An aspartate on one helix of the target, a DUF86 domain-containing protein from Micrococcales, takes hydrogen bonds from the backbone of four consecutive residues of the starting nanobody. All structures and binding outcomes here are computed estimates, and none has been tested by experiment.

Target sequence: MSEDRSSPSEVVEALRRALAQCQHITGVGQSRFMSEDLDGQVLRLAGERLIITVQAALDDLSMPFLDANADLPFHLVRGMRNRLAHGYDDIDPAIVWATLAGRLPDFIVEVTRRLEVQS

Starting nanobody (VHH) sequence: QVQLQESGGGLVQAGGSLRLSCAASGRDFIINELGWYRQAPGKERELVATIGRAGMINYADSVRGRFTIARDNAKNTVYLQMNSLNPEDTAVYYCNAYALKIGTVGLYNYWGQGTQVTVSS

The two are predicted to dock like this:
């Protein structure tokens, strides 16, 4: 009888991939990300999906790790994922951009660093 | 590859202050986090403070309230203002960059050569 939770190293790998994807998407620049053509629409869809993917990786973190690192804004990532997953309200693309360009990368880097030290 | 150049270490009396600087340079990397670690003789290297590209800051409990980290993204430079120094802060201080190689999932730590901080009683 096995619990199918990803190990800390598997979470780190998922977060590193998500970080690289964040930075690839934002590497096109804000104006391209915000464009109204199909290229912009695809970039925004990819960015929104990436937030959902990050939260899925975070769901595998242990309760002791979450408790010890409660200073990190896990609730902000979960809140954004919940809005995106329900699909009823468009999130302001500028907020999605700001998340991908700075806040989410900073969060991912710090969670990764703590996982590598605390595991 | 990222290269780090520290400056600002030295000898100071207890209660005094020092400001460390570290300039980062490199191609094909995004420097996601800059920070300071320290290593006293006979001890393991320990976190002092880190700062992310968007300004997320972490401090070791032992320095919180006394040390302030700041980052200038335009210059790729990180600073550590150390106030109310005590002899237990004596260590070699290392600059660290935690950086993503563009086009890969490779996330790497880069270290400076270190700068000595000595706090006399």
């Amino acid at each position: 009888m096995s619990e199918d939770r990803s190990s800390p190293s598997e979470v780190v790998e998922a977060l590193r991939r998500a970080l690289a994807q964040c930075q690839h998407i934002t590497g096109v620049g804000q104006s391209r990300f915000m464009s109204e053509d199909l290229d912009g629409q695809v970039l925004r869809l990819a960015g929104e999906r990436l937030i959902i993917t990050v939260q899925a990786a975070l769901d595998d973190l242990s309760m002791p790790f979450l408790d010890a690192n409660a200073d990190l804004p896990f609730h902000l990532v979960r809140g954004m994922r919940n809005r995106l997953a329900h699909g009823y309200d468009d999130i302001d693309p500028a907020i999605v951009w700001a998340t991908l360009a700075g806040r989410l990368p900073d969060f991912i880097v710090e969670v990764t660093r703590r996982l590598e030290v605390q595991s | 590859q990222v290269q780090l150049q520290e400056s600002g270490g030295g000898l100071v009396q207890a209660g005094g202050s020092l400001r460390l600087s570290c300039a980062a340079s490199g191609r094909d990397f995004i420097i996601n986090e800059l920070g300071w670690y320290r290593q006293a003789p006979g001890k393991e290297r320990e976190l002092v403070a880190t700062i992310g590209r968007a300004g997320m800051i972490n401090y070791a409990d032992s320095v919180r309230g006394r040390f302030t980290i700041a980052r200038d993204n335009a210059k790729n430079t990180v600073y550590l203002q150390m106030n109310s120094l005590n002899p237990e802060d004596t260590a070699v201080y290392y600059c660290n960059a935690y950086a993503l190689k563009i086009g890969t999932v490779g996330l790497y730590n880069y270290w400076g050569q270190g700068t000595q901080v000595t706090v006399s009683s």

Numbering runs sequentially along each chain, with no antibody scheme. The aspartate is target D106, and its partners are binder residues 53 to 56 in CDR2. Each round makes one replacement in the incumbent, the best binder so far. Residues belong to the binder unless marked as the target's.

Is I30->E, in CDR1, a gain, a loss or neutral for predicted binding? It is neutral. Glutamate rests against target Q23 just as isoleucine does, so the added charge brings no evident benefit. The starting design remains the incumbent.

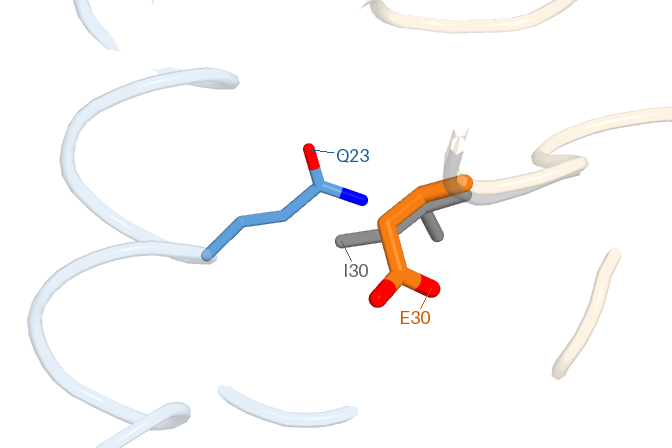
I30->E beside target Q23, with the old side chain in gray, the new one in orange and the target's residues in blue. In every panel, a dashed line is a polar contact in that particular model; the discussion ignores those that don't recur across predictions.

Does I30->P bring stronger predicted binding than the incumbent's? No, binding weakens sharply. Isoleucine touches target Q23, whereas the proline variant cannot be placed reliably on the target. Proline restricts the backbone and lacks an amide hydrogen, so it may distort CDR1.

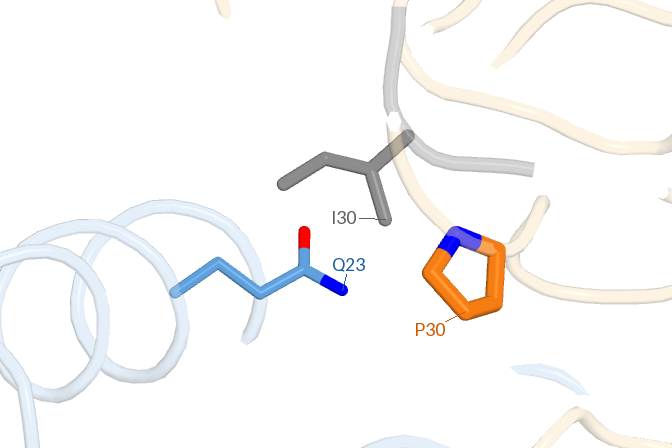
I30->P near target Q23, with the variant laid onto the earlier design's pose.

Is V105->T, in CDR3, an upgrade for predicted binding? Yes, a large one, and it is carried forward. Valine lies against target R17, while threonine reaches both target R16 and R17. Elsewhere, L107 gains contact with target T112 and L100 loses contact with target Q23. Threonine keeps valine's branched shape but adds a hydroxyl, which may better suit these polar arginines.

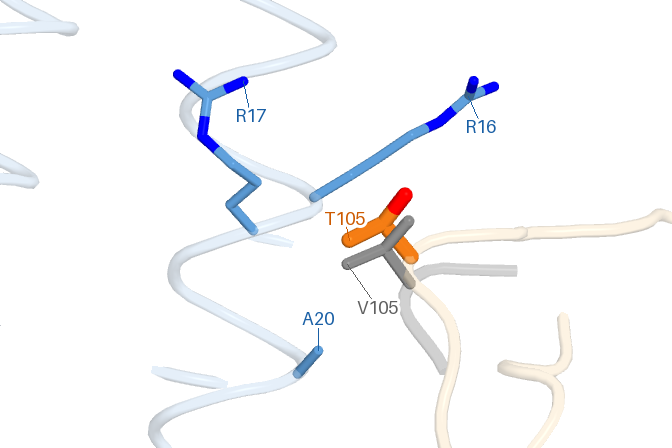
V105->T with target R16, R17 and A20.

Does G52->V, in CDR2, gain or lose affinity against the new incumbent? It is predicted to lose affinity. Glycine only grazes target D106, and valine presses against it. Two hydrogen bonds disappear, from the M56 backbone to target D106 and from framework Y37 to target R113, suggesting that the added bulk shifts the binder.

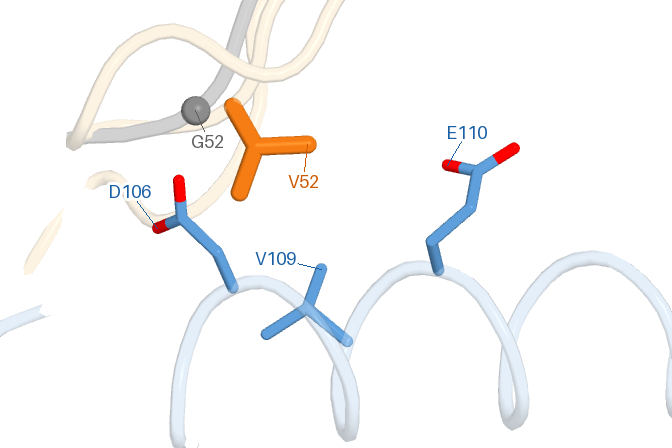
G52->V with target D106, V109 and E110.

Does G55->S count as a gain, a loss or neutral? Modelled binding is unchanged, so it is neutral. This CDR2 position bonds to target D106 through its backbone, which serine does as well as glycine.

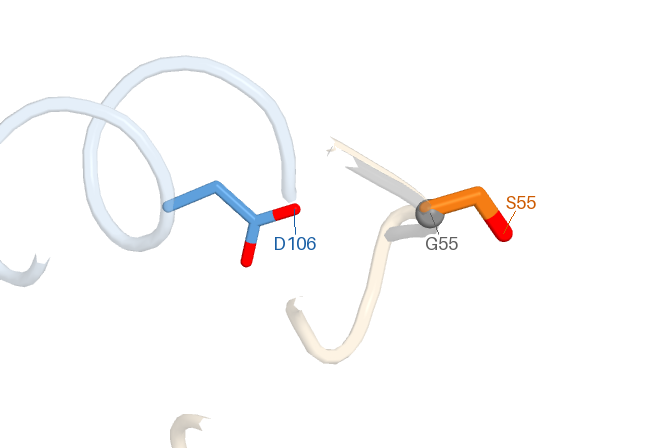
G55->S beside target D106.

Does I30->H strengthen binding? No, predicted binding matches the incumbent's. Histidine keeps the contact with target Q23, as glutamate does, so this contact seems to ask for no particular chemistry.

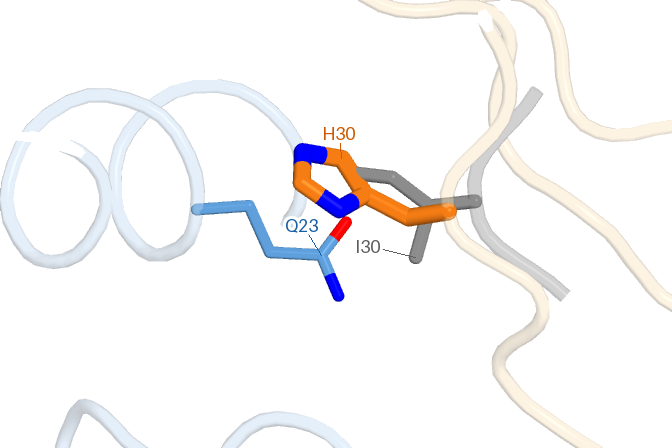
I30->H beside target Q23.

Is A54->K, in CDR2, an upgrade over the incumbent? No, it is a steep downgrade in predicted binding. Lysine retains alanine's contact with target G102 and its backbone bond to target D106. It also leans on that aspartate and hydrogen-bonds to the backbone of target A101. These contacts do not explain the loss, and they show that a busier interface need not be a better one.

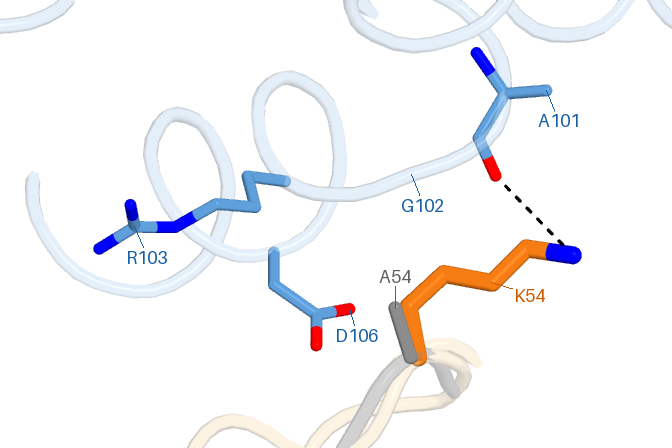
A54->K with target A101, G102, R103 and D106.

Does affinity rise or fall with N58->E, in CDR2? Computed affinity falls a long way. Asparagine hydrogen-bonds to target E110 and R114, while the variant has no dependable bound arrangement. A plausible cause is repulsion between the new carboxylate and target E110.

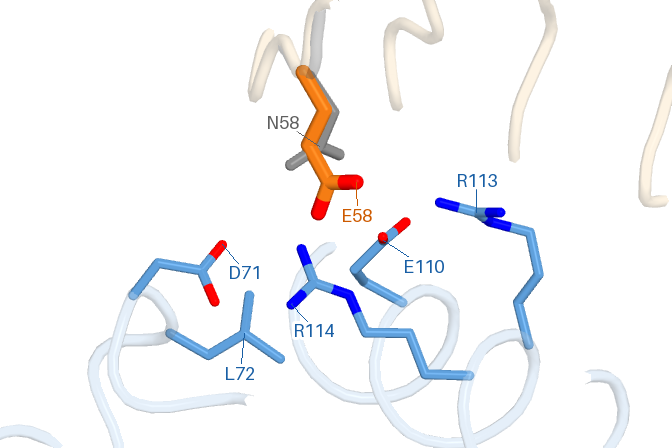
N58->E laid onto the earlier design's pose, with target D71, L72, E110, R113 and R114.

Is N58->M a gain, a loss or neutral? It is neutral for predicted binding. Methionine gives up both hydrogen bonds and only brushes target D71, L72, E110 and R114. The bonds therefore look dispensable, which supports charge as the trouble with glutamate.

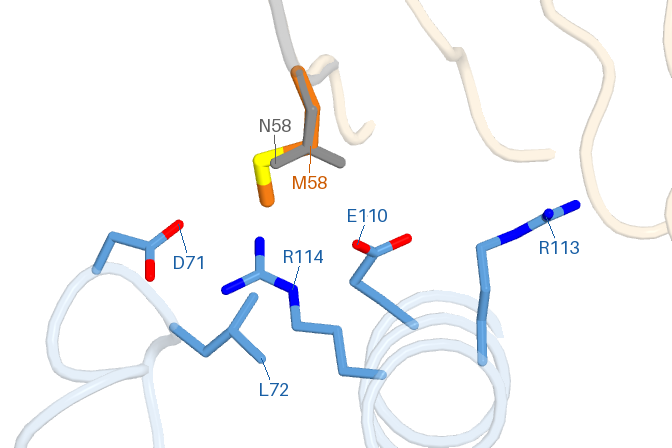
N58->M with target D71, L72, E110, R113 and R114.

Does G52->R make binding stronger? No, it is expected to be far weaker. Glycine sits just within reach of target D106, and with arginine no convincing complex emerges. Although its charge complements aspartate, arginine probably has no room here.

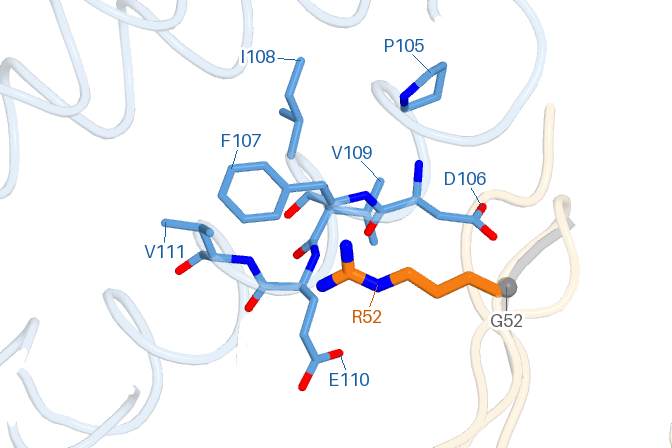
G52->R laid onto the earlier design's pose, with target residues P105 through V111.

Is the smaller replacement G52->S an upgrade? No, it is a large downgrade in predicted binding. The variant's placement is too uncertain to say what becomes of the light touch on target D106. Even a small side chain may crowd this spot, or the loop may need a backbone shape that favors glycine.

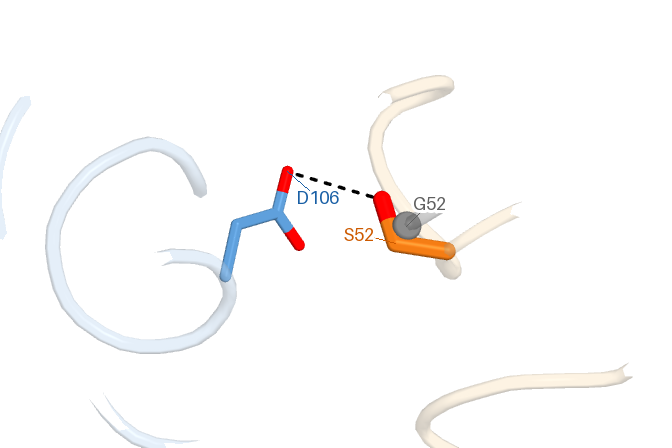
G52->S beside target D106.

Does G52->H gain or lose affinity? It loses heavily in the prediction. Again no trustworthy fit emerges to compare with glycine's near target D106. Four chemically varied replacements fare worse than glycine, suggesting that the absence of a side chain is what matters.

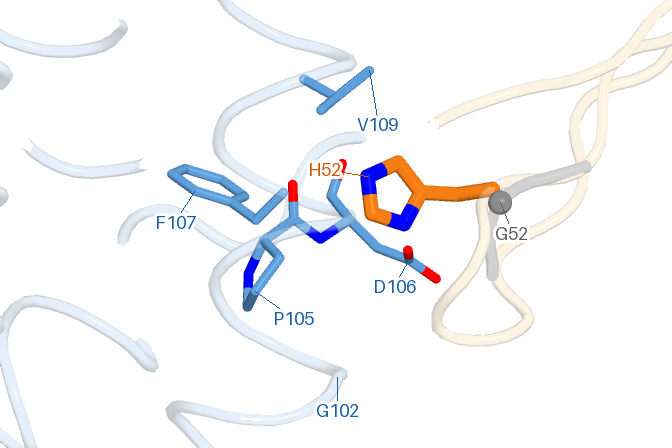
G52->H laid onto the earlier design's pose, with target G102, P105, D106, F107 and V109.

Does Y98->I, in CDR3, come out as a gain, a loss or neutral? It is neutral for modelled binding. Tyrosine lies against target V109 and R113 and hydrogen-bonds to target E116, while isoleucine keeps only the first contact. T50 takes over from Y37 in bonding to target R113, L100 regains target Q23, and L107 leaves target T112. These shifts may offset one another, and tyrosine stays.

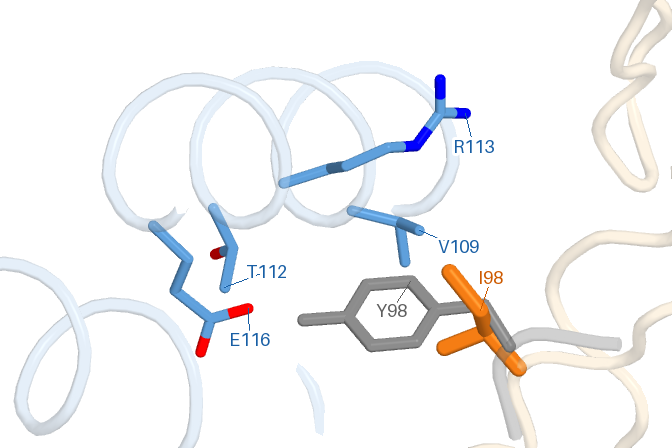
Y98->I with target V109, T112, R113 and E116.

Does E33->L, in CDR1, bring stronger binding? Yes, predicted binding is far stronger, and L33 joins T105 in the incumbent. Glutamate touches target V109 and forms a salt bridge with target R113, but also sits close to the negative target E110. Leucine keeps the valine contact and sheds both charge interactions. Meanwhile L100 regains target Q23, and T105 no longer nestles against target R16. Less repulsion and a better nonpolar match probably outweigh the lost salt bridge.

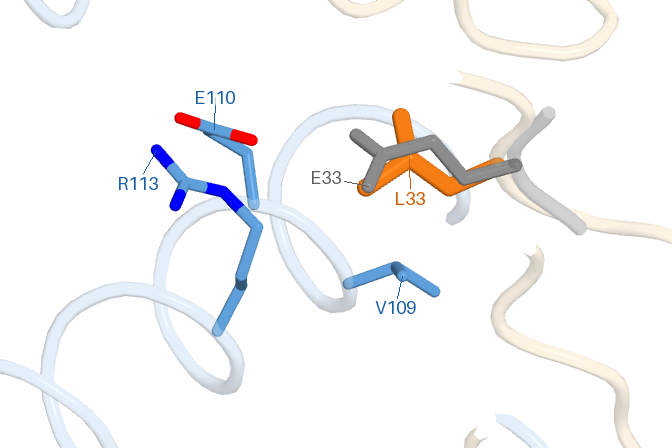
E33->L with target V109, E110 and R113.

Is T105->H an upgrade over this new incumbent? No, it is a sideways move in predicted binding. Threonine here has a backbone hydrogen bond to target R16 and rests on target R17, and histidine keeps only the latter contact. Threonine's exact shape thus seems unnecessary, at least when another polar residue takes its place.

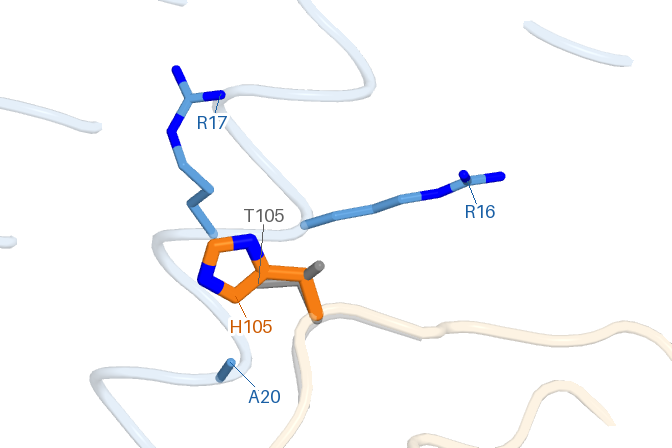
T105->H with target R16, R17 and A20.

Does G55->D raise or lower affinity? Neither, as computed affinity is conserved. The backbone bond to target D106 persists, and L107 adds a contact with target V109. The new carboxylate may point away from the target's aspartate, which would fit the tolerance for serine too.

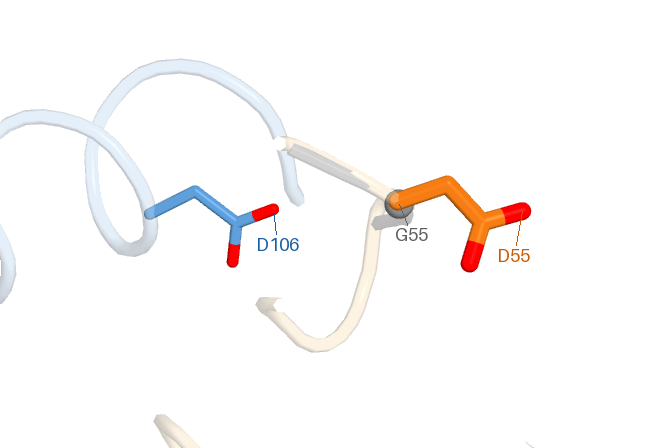
G55->D beside target D106.

Is R53->M, in CDR2, a gain, a loss or neutral? It is a loss in predicted binding. Both residues make the same backbone bond to target D106, so the contacts leave the result unexplained. Arginine's positive charge might help at longer range near that aspartate.

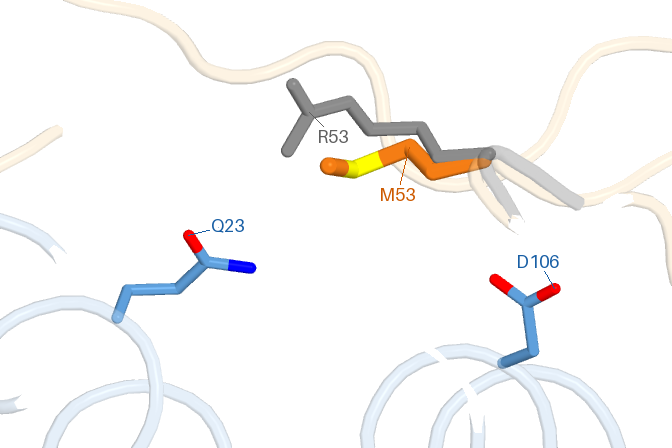
R53->M with target Q23 and D106.

Does M56->H, in CDR2, tighten binding? No, modelled binding weakens. Methionine fits against target P73, D106 and F107. Histidine keeps the contact and backbone bond with the aspartate but loses the proline and phenylalanine. A flexible, nonpolar chain seems to suit that patch better than a polar ring.

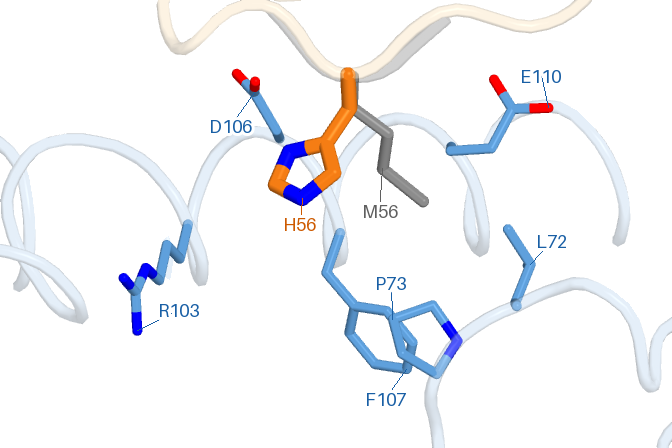
M56->H with target L72, P73, R103, D106, F107 and E110.

Is T50->K, in CDR2, an upgrade? No, it is a downgrade in predicted binding. Threonine scarcely reaches target E110 and R113. Lysine forms a salt bridge with the glutamate but also lies against the positively charged arginine. T105 also settles against target R16 as L107 loses it. As with E33, a salt bridge may not repay the cost of a like charge next door.

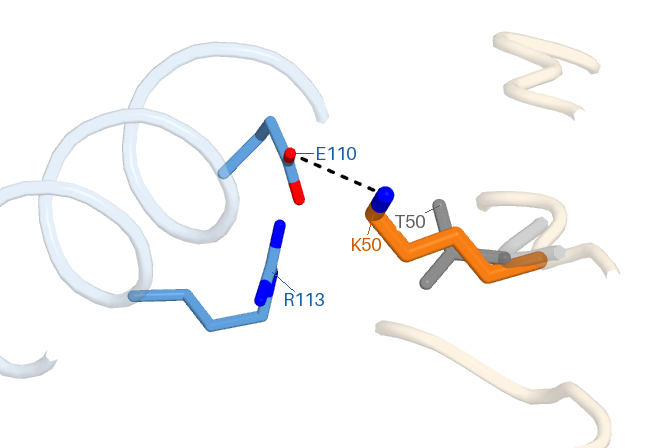
T50->K with target E110 and R113.

The best design after these rounds carries V105->T and E33->L. It is predicted to bind far better than the start, and its interface is modelled with confidence.

Final sequence: QVQLQESGGGLVQAGGSLRLSCAASGRDFIINLLGWYRQAPGKERELVATIGRAGMINYADSVRGRFTIARDNAKNTVYLQMNSLNPEDTAVYYCNAYALKIGTTGLYNYWGQGTQVTVSS

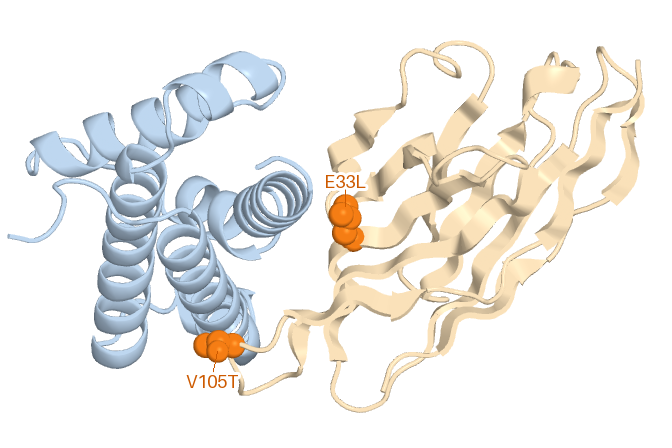
The whole final complex, with the target in pale blue, the binder in pale orange and the side chains from E33->L and V105->T as orange spheres.

For this target, the predictions favor a CDR2 whose backbone at positions 53 to 56 holds target D106. They prefer glycine at 52, arginine over methionine at 53, small alanine over lysine at 54, and methionine at 56 to reach target P73 and F107. Position 33 does better with nonpolar leucine against target V109. In CDR3, they favor an uncharged polar residue at 105 beside target R16 and R17, while L100 and L107, never varied here, cover the surface around target L19.

Positions 30, 55, 58 and 98 accept some replacements with no predicted benefit. The things to avoid are a side chain at 52, proline at 30, glutamate at 58, and a charge at 33 or 50 that attracts one of target E110 and R113 while repelling the other.